# Designing a minibinder for a Leptospiraceae SRPBCC protein

The target is an SRPBCC domain-containing protein from a Leptospiraceae bacterium.

Target sequence: MALLDRAKEEVRAEIYEVEVIRASVREVFEAMTNARIIDEWGAGPSRFQARPGGKFFLWDGEMFGMVCEVQAPVRIVYTLREHWWDPDWKDSMVCWTLKEVDRGTELTLSHSGLPGRKVREAHRDGWGEYFLGPMKAYLEYSRS

Starting binder: EPEEDFDFSSFNDEAREALRALFREIAAEGGFTFRADMRLKGLALFLFYKGLINDEQFDAVMEGASEIYREAARREREARRR

Backbone model:
């Protein structure tokens, strides 16, 4: 059941993005799950409990969710919703996988269960503009 | 600024006041942040799914948000060159 459900989720992903980031898998994973680093590259204020059942928020609570699975440093799955979503709407599901490649890390985003076309389009645009772009720039050029 | 070019007369009172207030807040801050853009787009989505604005009104707000962001980015680039 769980394996079949995951395969169906990958096929049904509404947003699917692949980025290669010139940083180690551990560095990329930390930038996605360590609130201090998240705040540095631009998705803060944040909090992030990177464990099953842990809660997180980004951009001071504009987006938040609960961690479902963690296989550090290569995989994390969490729910995601915006604060304005109707309480009766189901949370969306985000899956990140990280794979070592010759030039760094291949980071794959799969996002499904978004509540409607306009929300889906906004998130598709937003991942590149507000999350992946800034994080990649930080990891490749601006780390302290 | 995009707020000045918008005709909010077709919006109901609740939607119009919320949008105008947020547009003015963003413009008055002197810079457009990722969080500010996210707030504006989230408000437009909220209003749309509540039935308070239609597709055309939603698209106009989304275009307006993008114009504010692009103008803020342009101003930042020009300020850095001086």
């Amino acid at each position: 059941m769980a394996l079949l459900d995951r395969a169906k989720e990958e096929v049904r992903a509404e947003i699917y993005e692949v980025e290669v980031i010139r940083a180690s898998v551990r560095e990329v994973f930390e930038a996605m799950t360590n609130a201090r680093i998240i705040d540095e590259w631009g998705a803060g204020p944040s909090r992030f409990q990177a464990r099953p059942g842990g809660k997180f928020f980004l951009w001071d609570g504009e987006m938040f969710g609960m961690v479902c699975e963690v296989q550090a440093p290569v995989r994390i799955v969490y729910t995601l919703r915006e604060h304005w979503w109707d309480p009766d709407w189901k949370d969306s599901m985000v899956c990140w996988t990280l794979k070592e490649v010759d030039r760094g890390t291949e980071l794959t985003l799969s996002h499904s269960g978004l509540p409607g076309r306009k929300v889906r389009e906004a998130h598709r645009d937003g991942w590149g503009e507000y999350f992946l772009g800034p994080m990649k720039a930080y990891l490749e050029y601006s780390r302290s | 600024e995009p707020e000045e070019d918008f005709d909010f007369s077709s919006f109901n009172d609740e939607a119009r006041e919320a949008l105008r207030a947020l547009f003015r807040e963003i413009a008055a801050e002197g810079g457009f942040t990722f969080r500010a853009d996210m707030r504006l787009k989230g408000l437009a989505l909220f209003l749309f799914y509540k039935g308070l604005i239609n597709d055309e009104q939603f698209d106009a707000v989304m275009e307006g948000a993008s114009e504010i962001y692009r103008e803020a980015a342009r101003r930042e680039r020009e300020a850095r060159r001086r």

Every structure and binding outcome here is a computed prediction, not a measurement.

## 1. D59S

Binder Asp59, on helix 3, only grazes target Lys118. Is D59S predicted to bind worse than the parent sequence, meaning the best design so far?

No, it is about equivalent, and the parent stays. Ser59 has no stable contact, and binder Arg35 stops resting on target Trp59. The aspartate seems to contribute little.

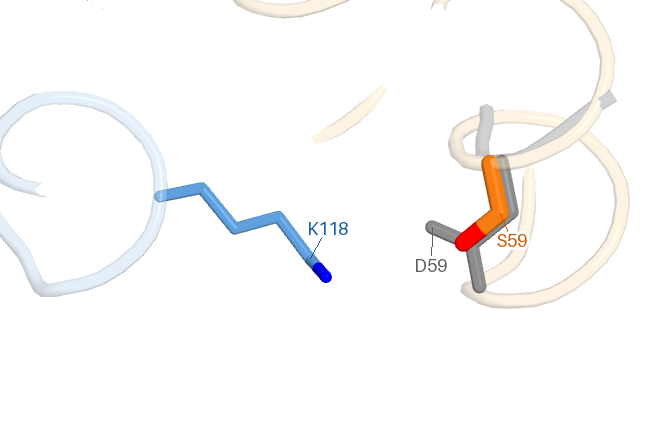
D59S near target Lys118, with the old side chain gray, the new one orange and target residues blue. Each close-up shows one of several predicted models, with close polar atoms joined by dashes; a bond that most other predictions lack is treated as absent in the text.

## 2. F34L/R35Q/F48V

On binder helix 2, Phe34 rests on target Tyr130 and Pro134, Arg35 touches target Trp59 and forms salt bridges with Asp60 and Glu62, and Phe48 meets target Lys118. Would you agree that F34L/R35Q/F48V should bind better?

The prediction disagrees: binding is far worse. No reliable bound arrangement emerges. Losing the arginine's charge is a plausible cause, though the three substitutions cannot be separated.

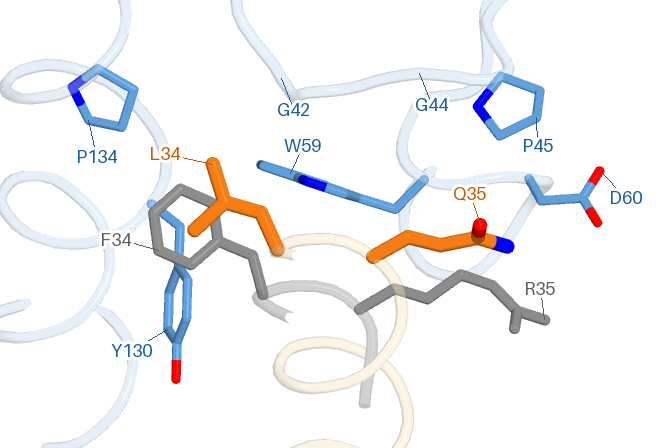
F34L and R35Q with target Trp59, Asp60, Tyr130 and Pro134.

## 3. R35K/F46Y/Y49L

Binder Arg35 pairs with target Asp60 and Glu62. Farther along helix 2, Phe46 lies against target Trp84, and Tyr49 against target Trp89, Lys118 and Val119. Would you keep R35K/F46Y/Y49L, cut it, or be indifferent?

Cut it, since predicted binding worsens greatly. The binder cannot be placed with confidence. Lysine preserves the positive charge, so that charge alone appears insufficient to hold the interface together.

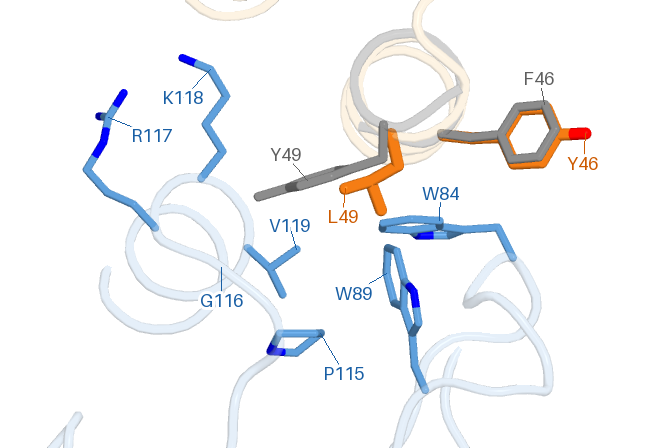
Y49L and F46Y, overlaid on the parent's pose, with target Trp84, Trp89, Lys118 and Val119.

## 4. F34L/R35E/F46P

Binder Phe34, Arg35 and Phe46 meet the target around Tyr130, Asp60 and Trp84, respectively. What do you expect from F34L/R35E/F46P?

Predicted binding is impaired, and the complex is uncertain. Glutamate may repel the target's acids, and proline may disrupt helix 2.

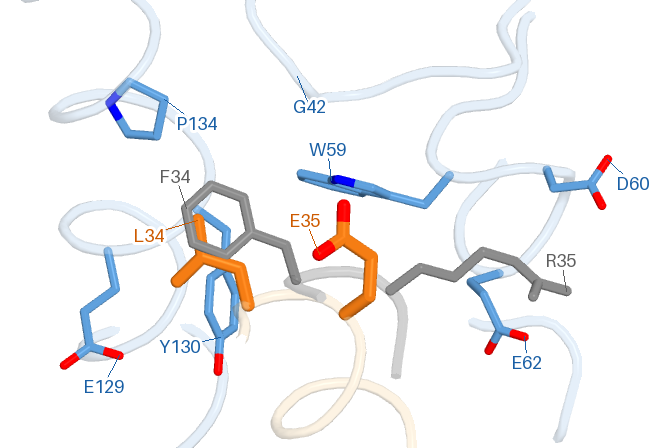
F34L and R35E with target Trp59, Asp60, Glu62 and Tyr130.

## 5. F34L

Binder Phe34 lays its ring against target Tyr130 and Pro134. Is F34L alone worse at binding than the parent sequence?

No, it is predicted to be better, and it becomes the parent. Leu34 keeps the Tyr130 contact and gives up Pro134. A smaller hydrophobic side chain may fit more comfortably, but the contacts alone do not explain the gain.

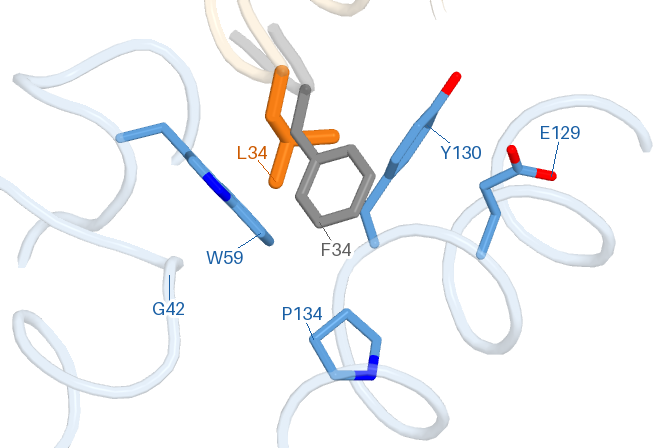
F34L with target Trp59, Tyr130 and Pro134.

## 6. R35E/F58L/M62V

Binder Arg35 bridges to target Asp60 and Glu62. On helix 3, Phe58 leans on target Lys118 and Met62 brushes target Ala122. Suppose someone calls R35E/F58L/M62V the better binder: do you agree?

You should disagree, as modelled binding is far worse. There is no dependable structure to inspect. Charge reversal at position 35 is a likely contributor, and the smaller helix 3 side chains may add to the loss.

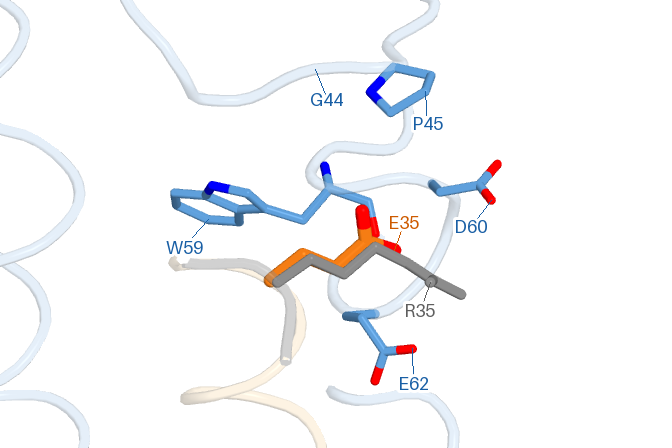
R35E, overlaid on the parent's pose, with target Trp59, Asp60 and Glu62.

## 7. L34F/K41L/R70L

Binder Leu34 touches target Tyr130, binder Lys41 hydrogen-bonds to it, and Arg70 on helix 3 has no lasting target contact. Is L34F/K41L/R70L one to keep, cut or shrug at?

Cut it, because predicted binding falls sharply. Phe34 reaches target Trp59 and Tyr130, Leu41 meets target Ala122, and binder Tyr49 and Lys50 gain contacts. However, target Tyr130 loses the lysine's hydrogen bond and its packing with binder Asp37 and Met38. That loosening, along with undoing F34L, may outweigh the additions.

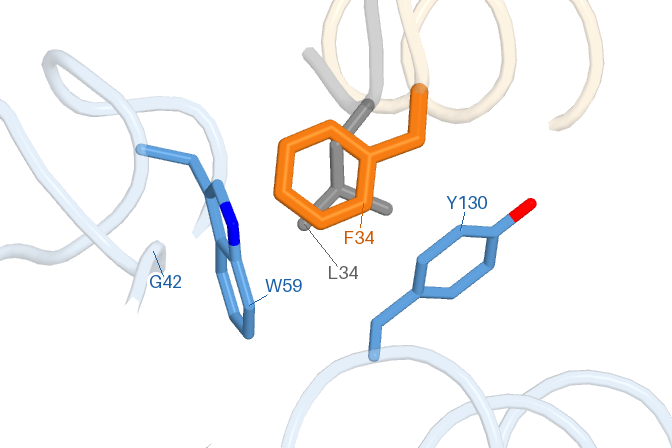
L34F with target Gly42, Trp59 and Tyr130.

## 8. D37R/Y49F

Binder Asp37 hydrogen-bonds to target Tyr130. In the current parent, Tyr49 nestles among target Trp84, Trp89, Lys118 and Val119 and hydrogen-bonds to the Lys118 backbone. How should D37R/Y49F fare?

Binding is expected to be impaired. Arg37 gains a salt bridge with target Glu129 but lacks the bond to Tyr130, while Phe49 retains only the two tryptophans. The lost hydrogen bonds may matter more than the new charge pair and the extra packing by binder Leu34 and Lys41.

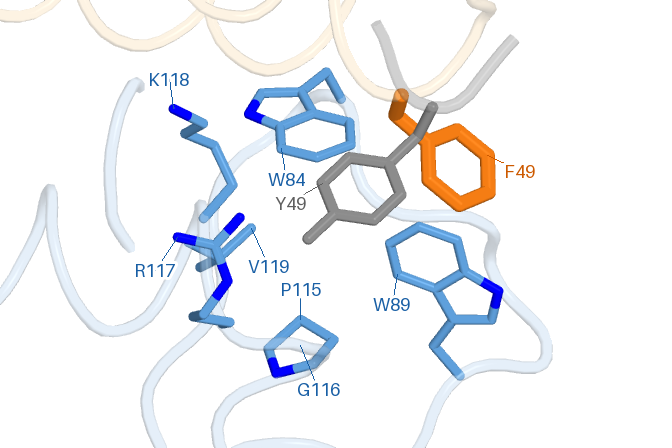
Y49F with target Trp84, Trp89, Lys118 and Val119.

## 9. L34M/Y49Q/R70K

Binder Leu34 sits on target Tyr130, Tyr49 spans the target's Trp84 and Lys118 patch, and Arg70 has no steady partner. Does L34M/Y49Q/R70K bind worse than the parent sequence?

Yes, it is predicted to be far worse, with no trustworthy placement. Glutamine can form hydrogen bonds but lacks tyrosine's broad ring, which is one possible explanation.

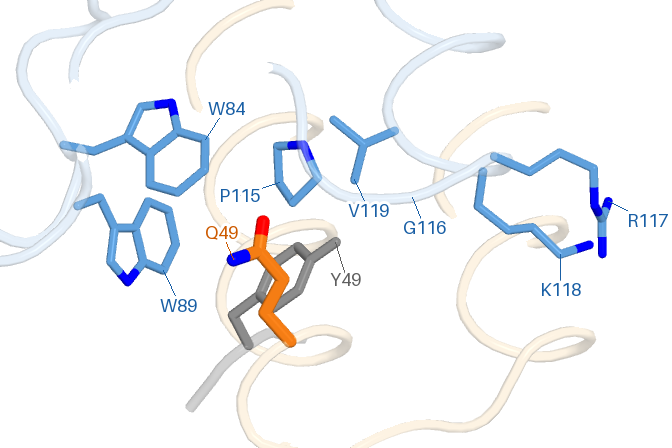
Y49Q with target Trp84, Trp89, Lys118 and Val119.

## 10. R35E

Binder Arg35 rests on target Trp59 and pairs with Asp60 and Glu62. Would you accept the claim that R35E alone improves binding?

Reject it, for computed binding is far worse. The complex is unresolved, but this substitution is enough to cause the loss, probably by putting a negative charge beside two target carboxylates.

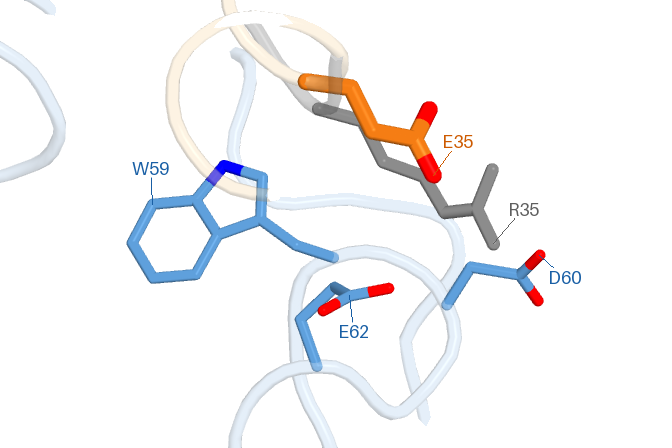
R35E with target Trp59, Asp60 and Glu62.

## 11. K41I/F48Q/Y69K

Binder Lys41 hydrogen-bonds to target Tyr130, Phe48 covers target Lys118, and Tyr69 on helix 3 skims target Glu129. What is your call on K41I/F48Q/Y69K: keep, cut or indifferent?

Cut, as predicted binding worsens greatly. The binder finds no convincing position. Isoleucine cannot supply lysine's hydrogen bond and glutamine removes an aromatic surface, so either could contribute.

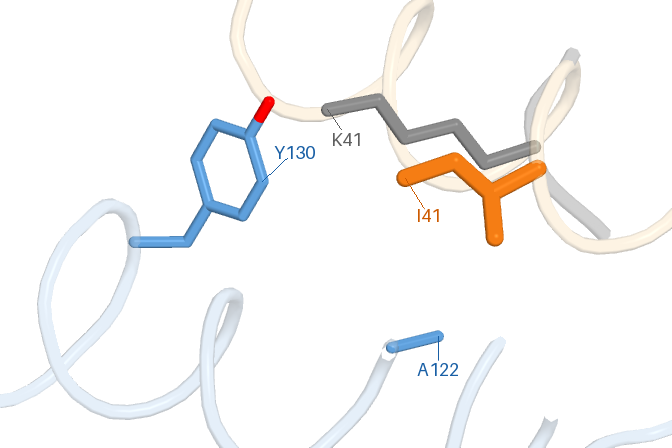
K41I with target Ala122 and Tyr130.

## 12. R35Y/F48W

Binder Arg35 engages target Trp59, Asp60 and Glu62, while Phe48 lies along target Lys118. What outcome would you forecast for R35Y/F48W?

The forecast is weaker binding. Tyr35 touches Trp59 without the salt bridges, and Trp48 stays on Lys118. Binder Tyr49 and Tyr69 gain hydrogen bonds to the target backbone, but Leu34 leaves target Tyr130 and Tyr49 stops packing against Lys118. The missing charge pairs plausibly account for part of the decline.

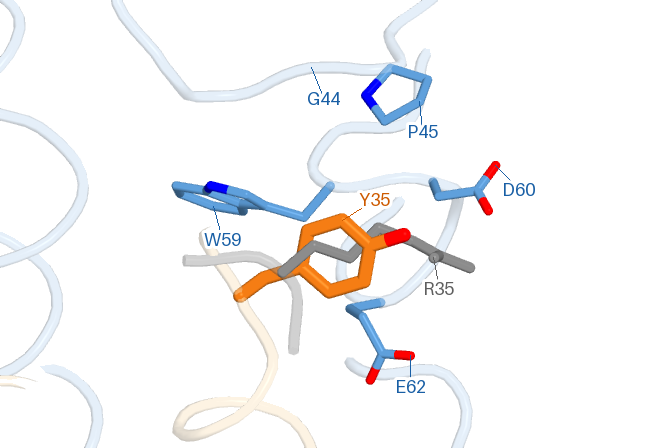
R35Y with target Trp59, Asp60 and Glu62.

## 13. F48Y

Binder Phe48 presses against target Lys118, and F48Y adds a hydroxyl to its ring. Is this variant a poorer binder?

No, predicted binding is equivalent, so the parent stays. Tyr48 holds the same contact, while Lys118 switches its salt bridge from binder Asp55 to Asp59. Either ring seems to serve.

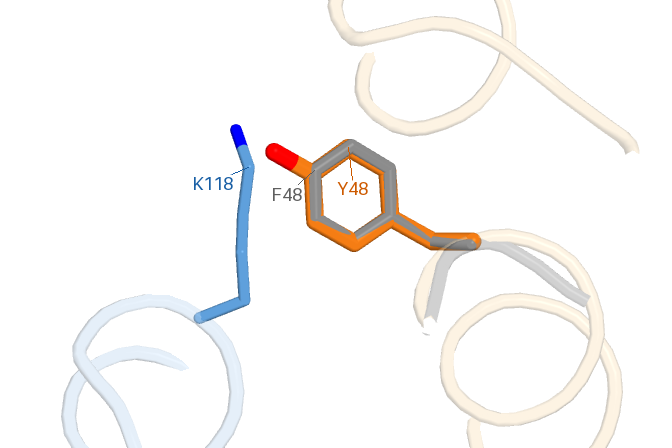
F48Y with target Lys118.

## 14. M38R/I53V/F58Y

Binder Met38, on helix 2, touches target Trp59, Glu62, Met63 and Tyr130. Ile53, in a binder loop, has no stable target contact, and Phe58 meets target Lys118. Do you agree that M38R/I53V/F58Y should bind better?

The prediction agrees, and all three substitutions enter the parent sequence. Arg38 still lies against Trp59 and Tyr130 and adds a salt bridge to Glu62. Val53 stays clear and Tyr58 keeps Lys118. Binder Leu45 gains target Ala122, while Arg39 eases off target Glu62. Arginine's long stem and charged tip may suit this aromatic, acidic patch, though its effect is not isolated.

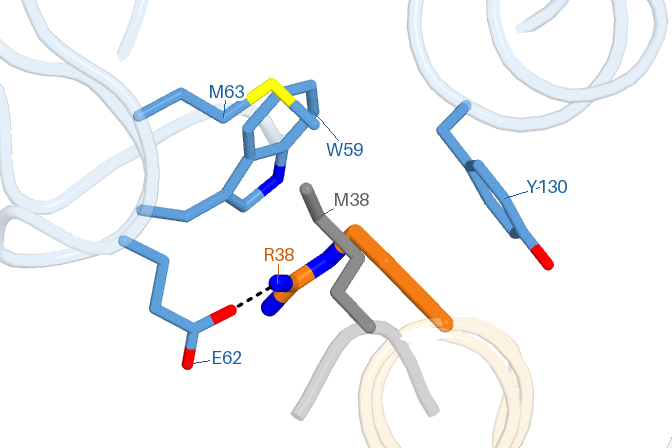
M38R with target Trp59, Glu62, Met63 and Tyr130.

## 15. K41M

In the current parent, binder Lys41 forms a salt bridge with target Glu129. Should K41M be kept, cut or treated as neutral?

It should be cut, since modelled binding is far worse. No reliable complex emerges. Methionine is similarly long but uncharged, suggesting that the amino group is what matters here.

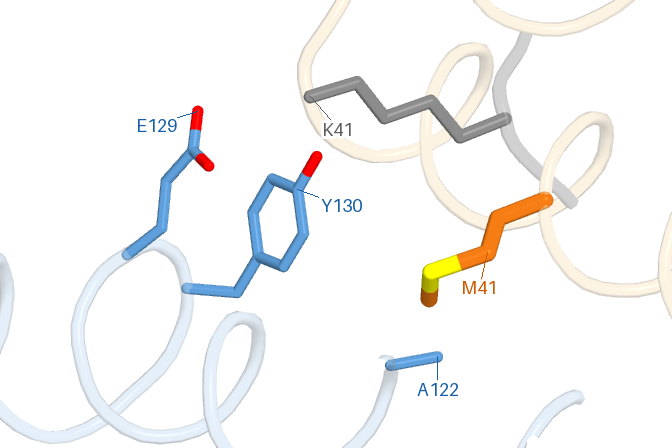
K41M with target Ala122, Glu129 and Tyr130.

## 16. R39F

Binder Arg39, on helix 2, makes only glancing contact with target Glu62. How do you expect R39F to compare with the parent sequence?

Predicted binding is severely impaired. Phe39 finds no steady partner, although binder Lys41 gains a hydrogen bond to target Tyr130. The contacts do not explain so large a drop, but arginine may attract the acidic patch from a distance.

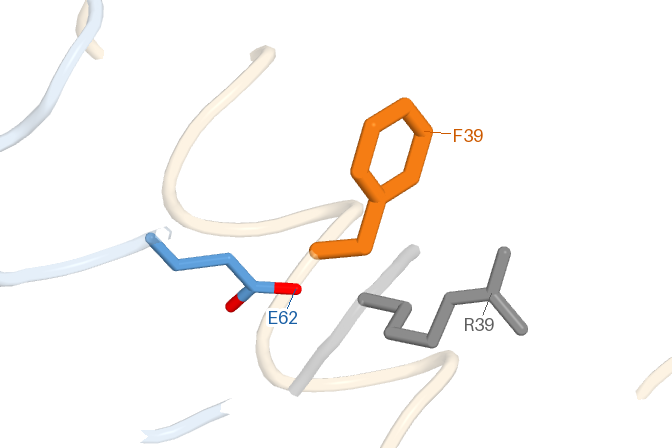
R39F with target Glu62.

## 17. F46V/Y49F

Binder Phe46 and Tyr49 share target Trp84, and Tyr49 also touches target Trp89 and Val119 and bonds to the Lys118 backbone. Is F46V/Y49F worse at binding?

Yes, far worse in the prediction, and its placement is uncertain. It removes both a ring and a hydrogen-bonding hydroxyl. This echoes the earlier Y49F variant, though neither tests that substitution alone.

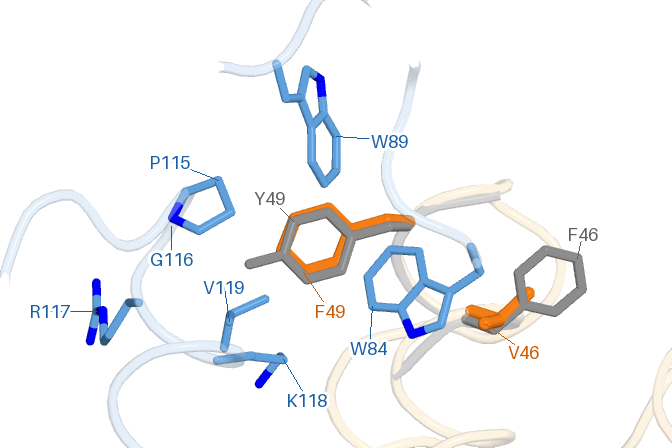
Y49F and F46V, overlaid on the parent's pose, with target Trp84, Trp89 and Lys118.

## 18. G42S/M62K

Binder Gly42, on helix 2, scarcely reaches target Trp84, and Met62 just brushes target Ala122. Would you agree that G42S/M62K makes a better binder?

Yes, predicted binding improves, and both substitutions are carried forward. Ser42 hydrogen-bonds to target Glu82, Lys62 lightly touches target Asp125, and binder Arg35 regains packing on target Trp59 and a salt bridge with Glu62. The new hydroxyl and the positive charge near an acid could both help.

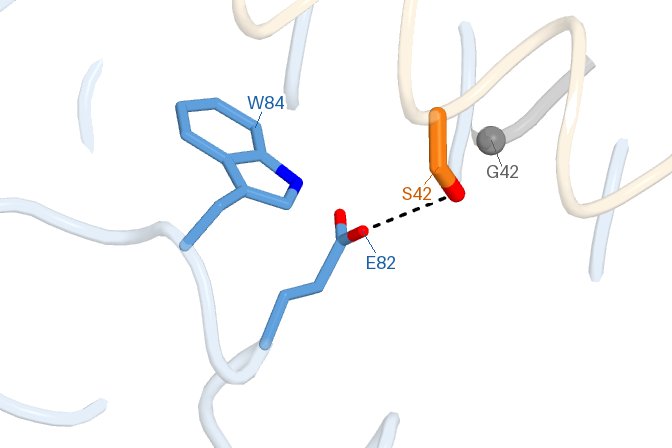
G42S with target Glu82 and Trp84.

## 19. E14A/F48Y/G64S

Binder Glu14 on helix 1 and Gly64 on helix 3 have no persistent target contacts, while Phe48 rests on target Lys118. Would you keep E14A/F48Y/G64S, cut it, or be indifferent?

Be indifferent, as predicted binding is flat and the parent stays. Ala14 and Ser64 remain unengaged, and Tyr48 preserves the Lys118 contact, consistent with F48Y alone.

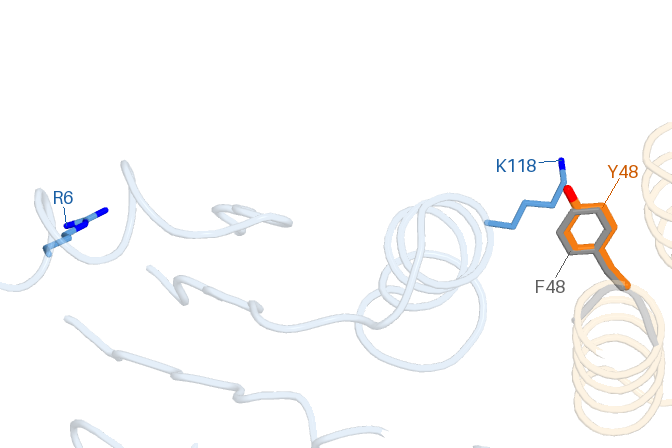
F48Y with target Arg6 and Lys118.

## What this target wants from a binder

The best design is variant 18, which carries F34L/M38R/G42S/I53V/F58Y/M62K. It is predicted to bind far better than the start, with a confidently modelled interface.

Final binder: EPEEDFDFSSFNDEAREALRALFREIAAEGGFTLRADRRLKSLALFLFYKGLVNDEQYDAVKEGASEIYREAARREREARRR

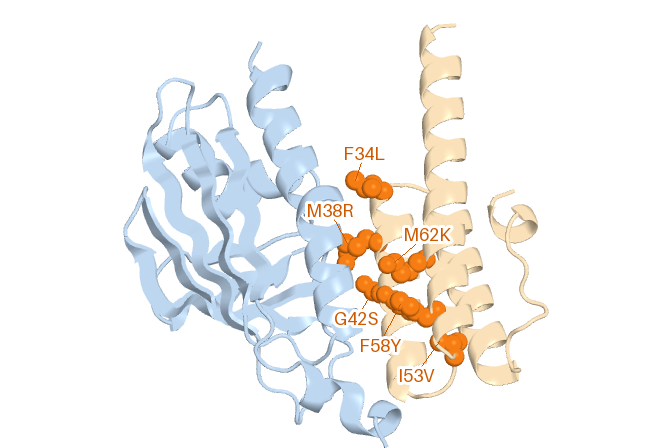
The final complex, with the target pale blue, the binder pale orange and side chains that differ from the start as orange spheres.

The predictions favor an interface carried by binder helix 2, with positive charge toward one end. Binder Arg35, Arg38 and Arg39 gather around target Glu62, the first two also resting on target Trp59. Binder Lys41 pairs with target Glu129 and joins Asp37 in hydrogen-bonding to target Tyr130. Beside that tyrosine, binder position 34 does better with leucine than phenylalanine, the only gain traced to a single substitution.

Farther along, the favored design has a small hydrogen-bond donor, Ser42, facing target Glu82, followed by hydrophobic and aromatic side chains. Binder Leu45, Phe46 and Tyr49 cover the patch around target Trp84, and Tyr49 also bonds to the target's Lys118 backbone. That lysine is flanked by binder Asp55 and by rings at positions 48 and 58, with phenylalanine and tyrosine about equal at 48.

The predictions argue against reversing the charge at binder position 35 or making 39 or 41 hydrophobic. Less directly, because the evidence comes from combined substitutions, they discourage removing the rings at 46, 48 and 58 or replacing Tyr49. Added contacts alone are no sign of progress, since several variants gain them while losing established polar bonds and are predicted to bind worse.